User: The target is a trypsin inhibitor from Rotaria, possibly a single domain of it.

Target sequence: MCASPALCIAPRHVYAGIISNKTNKPVLCTIHYSSKANNNADESISVTLDSGGRAFIPEREYQPTPEATFTCRKIVSRIDVQADKQSFSLEQPFDGVTCPVTEWKFDIHDERIASINPNMQT

Starting nanobody, numbered sequentially along the chain: QVQLQESGGGLVQPGGSLRLSCAASGRTSGIYLASWFRQAPGKEREFVATASWNNDNAFYADSVQGRFTVSRDNAKNTVYLQMNSLKPEDTAVYYCAIKQFRRYGPSKDYWGQGTQVTVSS

Structure prediction before any mutation:
């Protein structure tokens, strides 16, 4: 777990996580990734989730330029859900994210998506 | 701007099959979903199926599950709707719609002009 440094503000980025369908109906969710250093590398990945289903939101890499010898990680920028008769979205910054994370949780409910820190005690 | 052209509609007997096409042209970067809707005379437009533009995921209305299949041809920027075991209640104008992600502002929706499917006994 990282914390904001005293001398700068840590970015509130989600690089990876899990998305869970907490509804009683199937949904189609789309994960949008932003590739801040390379707009041409922006990406969207869709997954169908049955009732109670879940899927990983995988970490994605990109080259910031064609000449780069290193990669950057894409940032989860938005999640869209298409359900039976409605659709809804959740955009960054996500509630509870205070530093870069690779293990975040999103729960899909009937009309919203919850952003959940998976490391919090219950 | 994205332009959509549907094709493949027509007249078919119950139990028959048709394959609809939706070809996208113009500024197609950022498209992430392609959907099929249909509207029968005097009824509200209803959802039929959605295909991911970028992978094989799809989502279907209950009324067509198991009979209709979406697919895509990335080289042609085209999405297909394979309609099998057609019933008279599938008669409608079928519309293709796509969603295009915008980094700033809401996603853009684009609609085709529609293609008629008629299933008659």
């Amino acid at each position: 777990m990282c914390a904001s440094p005293a001398l700068c503000i840590a970015p509130r980025h989600v690089y990876a996580g899990i998305i869970s369908n907490k509804t009683n109906k199937p949904v189609l969710c789309t994960i949008h990734y932003s590739s801040k250093a390379n707009n041409n590398a922006d990406e969207s990945i869709s997954v169908t989730l049955d009732s109670g289903g879940r899927a990983f939101i995988p970490e994605r890499e990109y080259q910031p330029t064609p000449e780069a010898t290193f990669t950057c990680r894409k940032i989860v920028s938005r999640i869209d859900v298409q359900a039976d008769k409605q659709s809804f979205s959740l955009e960054q910054p996500f509630d509870g994210v205070t530093c870069p994370v690779t293990e975040w949780k999103f729960d899909i409910h009937d009309e919203r998506i919850a952003s959940i820190n998976p490391n919090m005690q219950t | 701007q994205v332009q959509l052209q549907e094709s493949g509609g027509g007249l078919v007997q119950p139990g028959g099959s048709l394959r609809l096409s939706c070809a996208a042209s113009g500024r197609t970067s950022g498209i992430y979903l392609a959907s099929w809707f249909r509207q029968a005379p005097g009824k509200e437009r209803e959802f039929v199926a959605t295909a991911s533009w970028n992978n094989d995921n799809a989502f279907y209305a209950d009324s067509v599950q198991g009979r209709f299949t979406v697919s895509r041809d990335n080289a042609k920027n085209t999405v297909y709707l394979q309609m099998n075991s057609l019933k008279p209640e599938d008669t409608a104008v079928y519309y293709c719609a796509i969603k295009q992600f915008r980094r700033y502002g809401p996603s853009k929706d684009y609609w085709g002009q529609g293609t008629q499917v008629t299933v008659s006994s």

All structures and outcomes here are predictions, and none has been checked by experiment.

What happens with L33N in CDR1 and N54R in CDR2?

Reply: The starting nanobody has no reliable pose, so neither old residue has contacts to describe. The mutant is predicted to bind worse. It also lacks a dependable pose, leaving the result unexplained, and the start remains the working design.

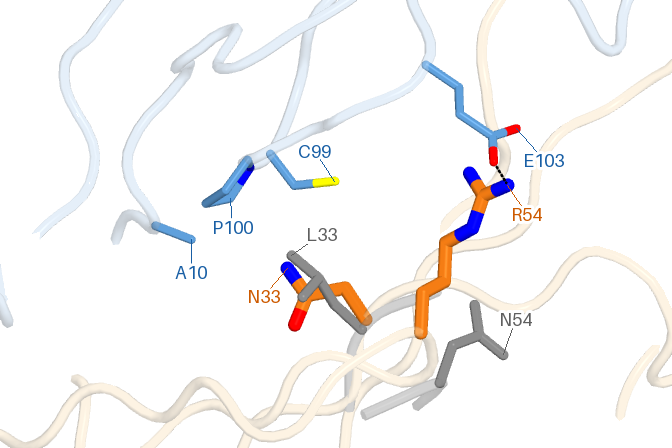
L33N and N54R with target Ala10, Cys99, Pro100 and Glu103, the old binder overlaid on the new pose, with old side chains gray, new ones orange and target residues blue. These views use one predicted model apiece and draw its polar contacts as dashes; only those that persist from model to model count as bonds in the text.

User: What about F101H in CDR3?

Reply: Phe101 likewise has no trustworthy contacts. Predicted binding is far stronger with histidine, and this becomes the working design. A clear pose emerges, with His101 hydrogen bonding to Ser44 on a target strand. Histidine keeps a flat ring but adds polar nitrogens, which probably suit this polar patch.

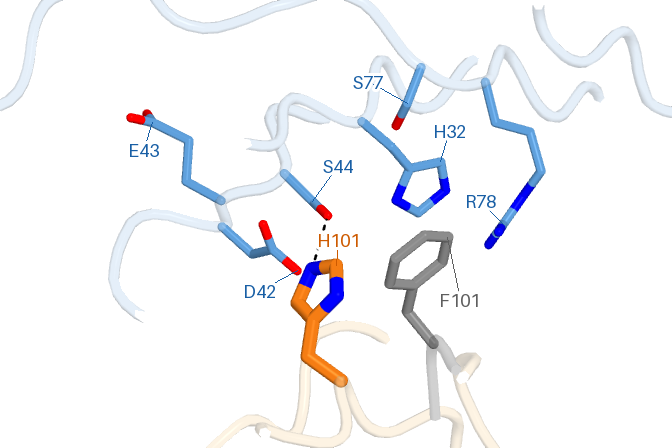
F101H with target His32, Asp42, Glu43, Ser44 and Arg78.

User: And N54M with Y104L?

Reply: Asn54 grazes target Ser44, while Tyr104 in CDR3 has no lasting contact. The mutant comes out ahead in the prediction, and both changes are kept. Neither new residue holds onto the target, but His101 now lies against target Ala41 and Asp42 and hydrogen bonds to the Ala41 backbone. Binder Tyr32 loses a hydrogen bond to target Arg78. The benefit may be an indirect reseating of CDR3, attributable to neither change alone.

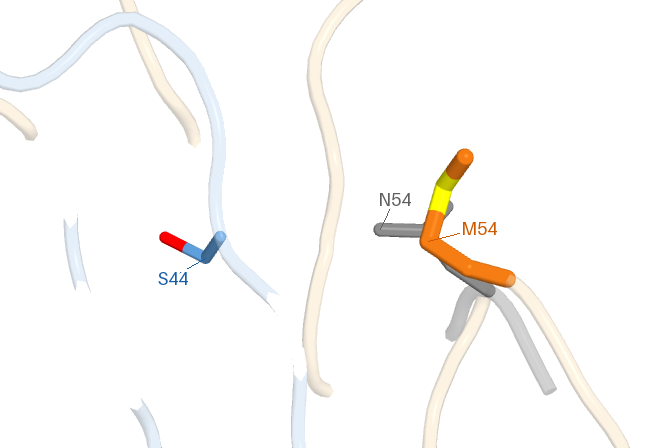
N54M beside target Ser44.

User: What does Y32I with F59L do?

Reply: Tyr32 in CDR1 rests on target Thr30, His32 and Ser44. Phe59 in CDR2 covers a largely nonpolar patch of target Pro26, Val27, Leu28, Gln82 and Ala83. The pair is predicted to be very damaging and is dropped. No reliable pose remains, suggesting that greasy side chains cannot replace the broad ring at one or both sites.

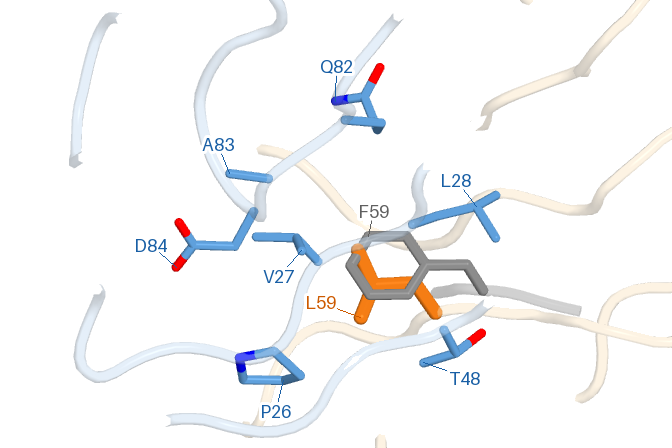
F59L with target Pro26, Val27, Leu28, Gln82 and Ala83.

User: Suppose both become histidine, Y32H and F59H?

Reply: These replace the same rings, over target Thr30 and His32 and over the Leu28 patch. The mutant is predicted to bind much worse, with no dependable pose. Histidine is aromatic but smaller and more polar, so a ring alone seems insufficient in at least one place.

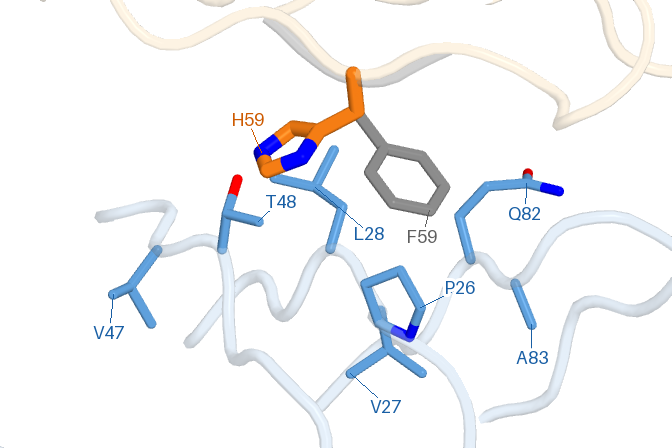
F59H overlaid on the earlier pose, with target Pro26, Val27, Leu28 and Gln82.

User: How about M54N and N57Q, both in CDR2?

Reply: Met54 has no persistent contact, and Asn57 hydrogen bonds to the backbone of target Ser46. This mutant comes out far ahead in the prediction and becomes the working design. The restored Asn54 brushes Ser44, while Gln57 lies against target Val47 and hydrogen bonds to both the backbone and side chain of Thr48. Glutamine's extra carbon plausibly lets its amide reach further along the strand, though the reversion at 54 may contribute too.

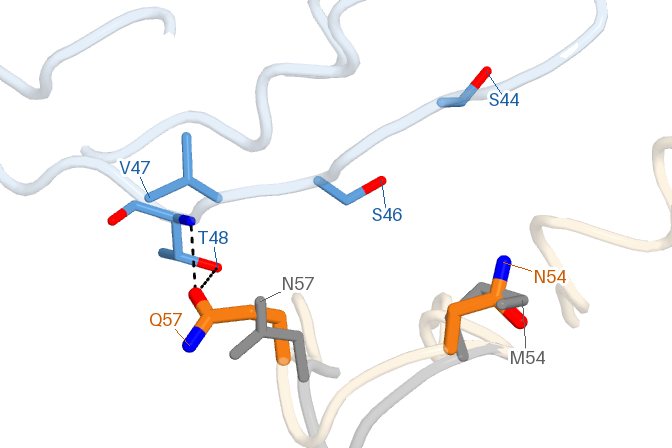
N57Q and M54N with target Ser44, Ser46, Val47 and Thr48.

User: What of L104K and G105N in CDR3?

Reply: Leu104 makes no regular contact, and Gly105 only skims Asn40 in a target loop. Predicted binding is weaker, so neither change stays. Both new residues merely graze Asn40, which does little to explain the loss. Giving up glycine's flexibility might disturb CDR3.

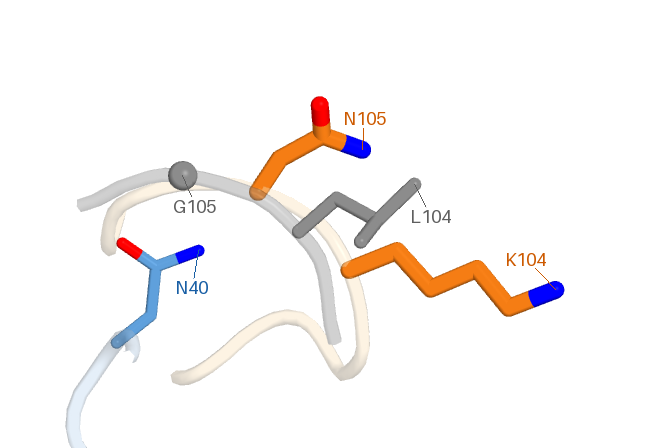
G105N and L104K beside target Asn40.

User: And S52T with F59N?

Reply: Ser52 in CDR2 lightly touches target Ser46, and Phe59 covers the Leu28 patch. The prediction puts this mutant far behind, without a reliable pose. A small polar amide seems a poor cover for that patch, although threonine's added methyl could also be responsible.

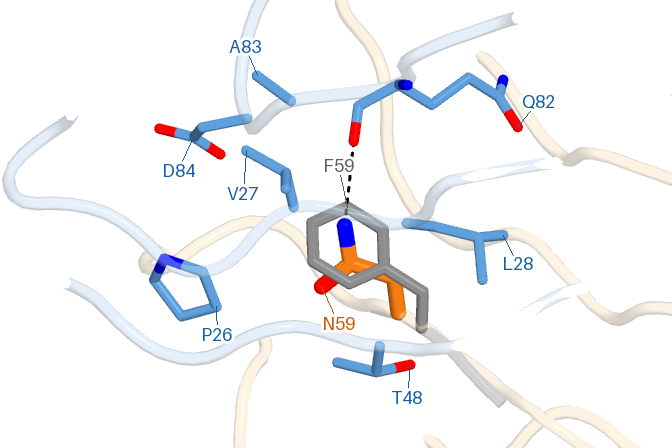
F59N with target Pro26, Val27, Leu28, Gln82 and Ala83.

User: What happens with Y32V and L104N?

Reply: Tyr32 now rests on target Thr30 and His32, while Leu104 has no stable partner. The mutant is predicted to bind far worse. Val32 retains His32 but loses Thr30, and Asn104 finds no partner. Binder Arg103 gains hydrogen bonds to target Asn39 and the Ser35 backbone, but His101 loses its contacts with Ala41 and Glu43. The new bonds apparently cannot offset the poorer seating of positions 32 and 101.

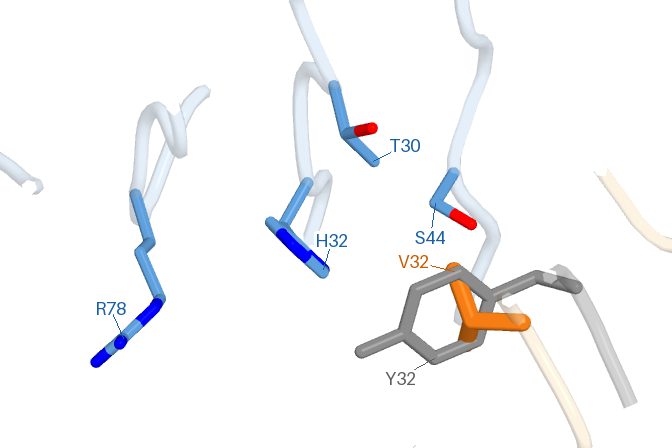
Y32V with target Thr30, His32, Ser44 and Arg78.

User: What about Q57S alone?

Reply: Gln57 lies on target Val47 and hydrogen bonds to Thr48. Serine comes out behind in the prediction, so glutamine stays. Ser57 bonds instead to the target Ser46 backbone, as asparagine did. This supports the idea that the position needs enough length to reach Thr48.

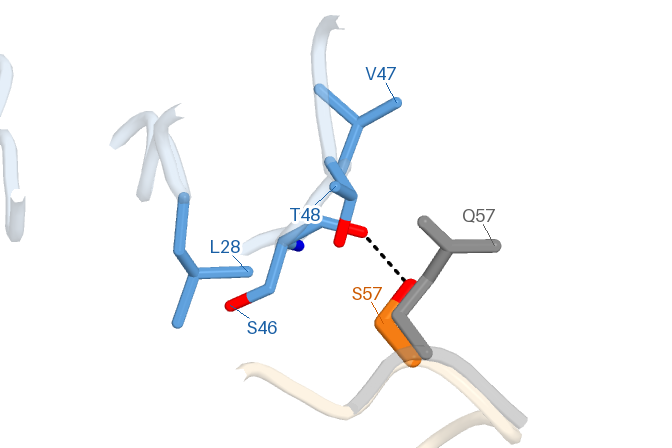
Q57S with target Leu28, Ser46, Val47 and Thr48.

User: And S52N together with F59Y?

Reply: Ser52 grazes target Ser46, and Phe59 sits on the patch around Leu28. Predicted binding is much weaker, and the pose becomes uncertain. Both changes add bulk, so crowding is possible, but their effects cannot be separated.

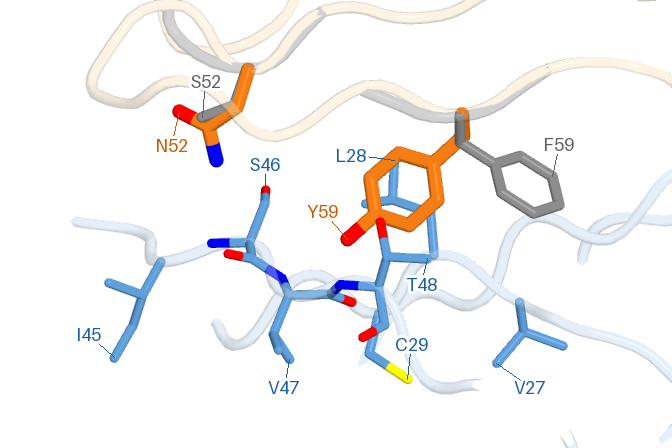
F59Y and S52N overlaid on the earlier pose, with target Val27, Leu28, Ser46 and Thr48.

User: How does L33G with N54F fare?

Reply: Leu33 lightly touches target Leu28, Thr30 and Ser46, and Asn54 brushes Ser44. The combination is predicted to be highly damaging, with no trustworthy pose. Such light contacts hardly explain it. Glycine may loosen CDR1, or phenylalanine may be too bulky beside the target strand.

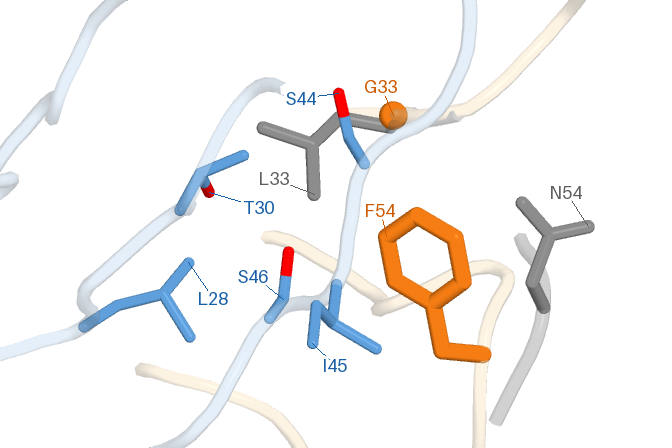
N54F and L33G overlaid on the earlier pose, with target Leu28, Thr30, Ser44 and Ser46.

User: What if F59Y is paired with L104P?

Reply: Phe59 covers its usual patch, and Leu104 has no sustained contact. This mutant falls far behind in the prediction. Tyr59 nonetheless keeps the patch and adds hydrogen bonds to the backbones of target Pro26 and Asp84, while Pro104 has no steady partner. Binder Arg103 gains a salt bridge with target Asp42, but framework Glu46 loses its own with target Lys85. These contacts do not account for so large a drop. Proline may strain CDR3, or the hydroxyl may shift the binder.

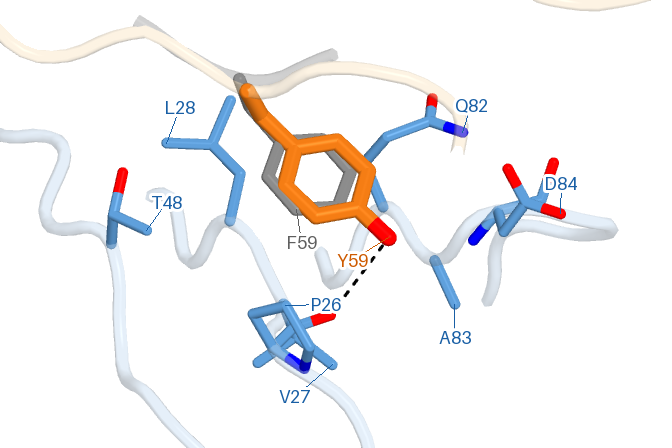
F59Y with target Pro26, Leu28, Gln82, Ala83 and Asp84.

User: And Y32A by itself?

Reply: Tyr32 lies against target Thr30 and His32. With alanine, the design is predicted to bind much worse. Ala32 only skims His32 and Ser44. This single change shows that the tyrosine matters in the prediction, probably because its broad ring spans the neighboring target side chains.

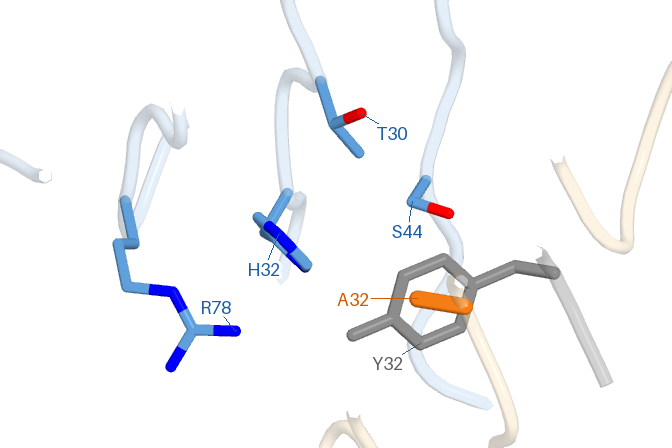
Y32A with target Thr30, His32, Ser44 and Arg78.

User: What about Q57F with F59L?

Reply: Gln57 holds target Val47 and Thr48, and Phe59 covers the adjacent Leu28 patch. Predicted binding is far weaker, with no reliable pose. Phenylalanine cannot form glutamine's hydrogen bonds, and leucine offers less flat surface, so either could be the cause.

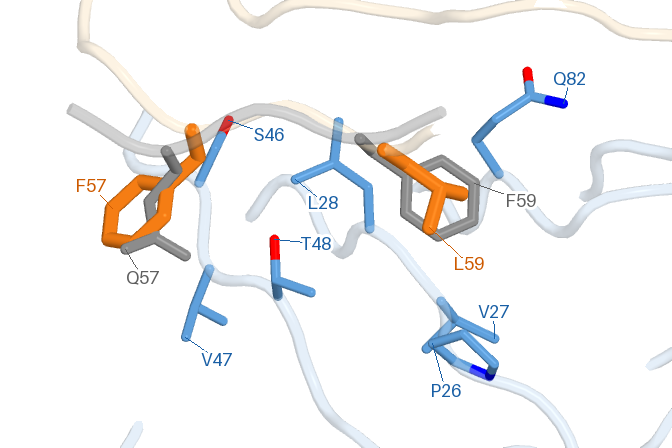
F59L and Q57F with target Pro26, Leu28, Val47, Thr48 and Gln82.

User: And Y32D with L104M?

Reply: Tyr32 rests on target Thr30 and His32, whereas Leu104 has no consistent partner. The pair is predicted to be severely damaging, and no clear pose survives. Losing the ring is the likelier cause, given the alanine result, though methionine is not tested alone.

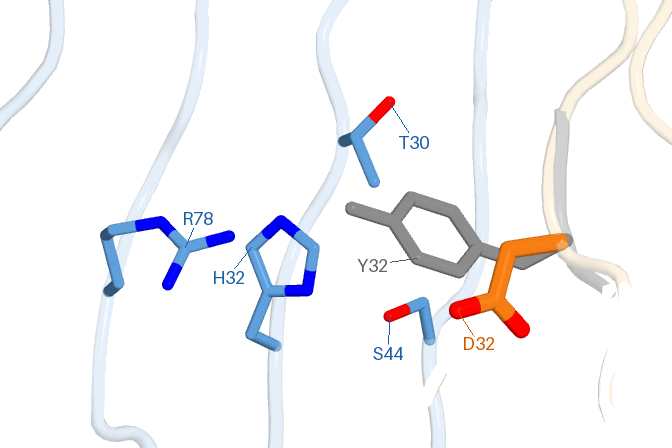
Y32D overlaid on the earlier pose, with target Thr30, His32, Ser44 and Arg78.

User: What does H101F do in the working design?

Reply: His101 lies along target Ala41, Asp42 and Glu43, hydrogen bonding to Ser44 and the Ala41 backbone. The reversion is predicted to bind far worse, and the pose is no longer dependable. Phenylalanine supplies a ring without hydrogen bonding groups, again suggesting that histidine's nitrogens anchor CDR3.

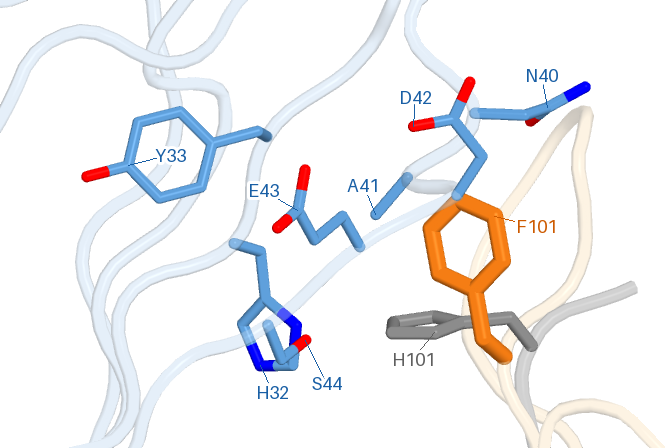
H101F overlaid on the earlier pose, with target Ala41, Asp42, Glu43 and Ser44.

User: Which design is best overall, and what does this target want?

Reply: The best carries N57Q, F101H and Y104L. It is predicted to bind far better than the start, with a confidently modelled interface.

Final sequence: QVQLQESGGGLVQPGGSLRLSCAASGRTSGIYLASWFRQAPGKEREFVATASWNNDQAFYADSVQGRFTVSRDNAKNTVYLQMNSLKPEDTAVYYCAIKQHRRLGPSKDYWGQGTQVTVSS

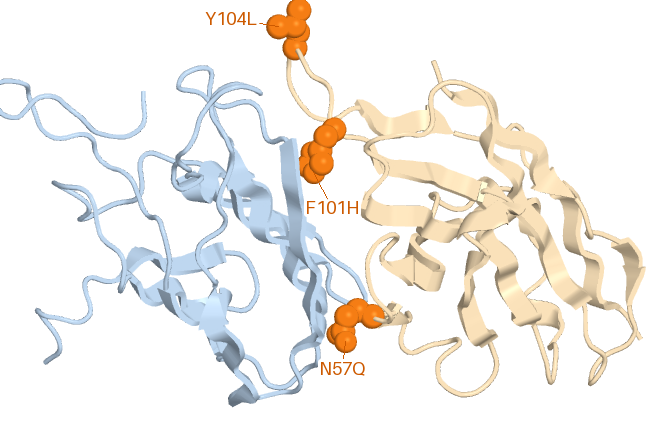
The whole final complex, with the target pale blue, the binder pale orange and side chains that differ from the start as orange spheres.

The predictions favor histidine at binder position 101, hydrogen bonding along target Ala41 to Ser44, and tyrosine at 32, spread over target Thr30 and His32. At 57 they favor glutamine, a polar side chain long enough to reach target Thr48. They also favor keeping Phe59 on the patch around target Leu28, although it is never changed alone.

Other binder residues support these in the model. Asn55 and Ala58 hydrogen bond to the target strand at Ser46 and Thr48, and Thr50 rests on target Leu28. In the framework, Phe47 meets target Gln82, Glu46 pairs with target Lys85, and Asp62 bonds through its backbone to target Asp84 despite their like charges.

The predictions argue against shrinking binder position 32, shortening 57 or removing the polar ring at 101. Changes at 33, 52, 59 and 105 lose only in pairs, so they call for caution, as does replacing Leu104, which has no steady target contact. Extra hydrogen bonds elsewhere do not rescue the predicted binding of mutants that give up established contacts.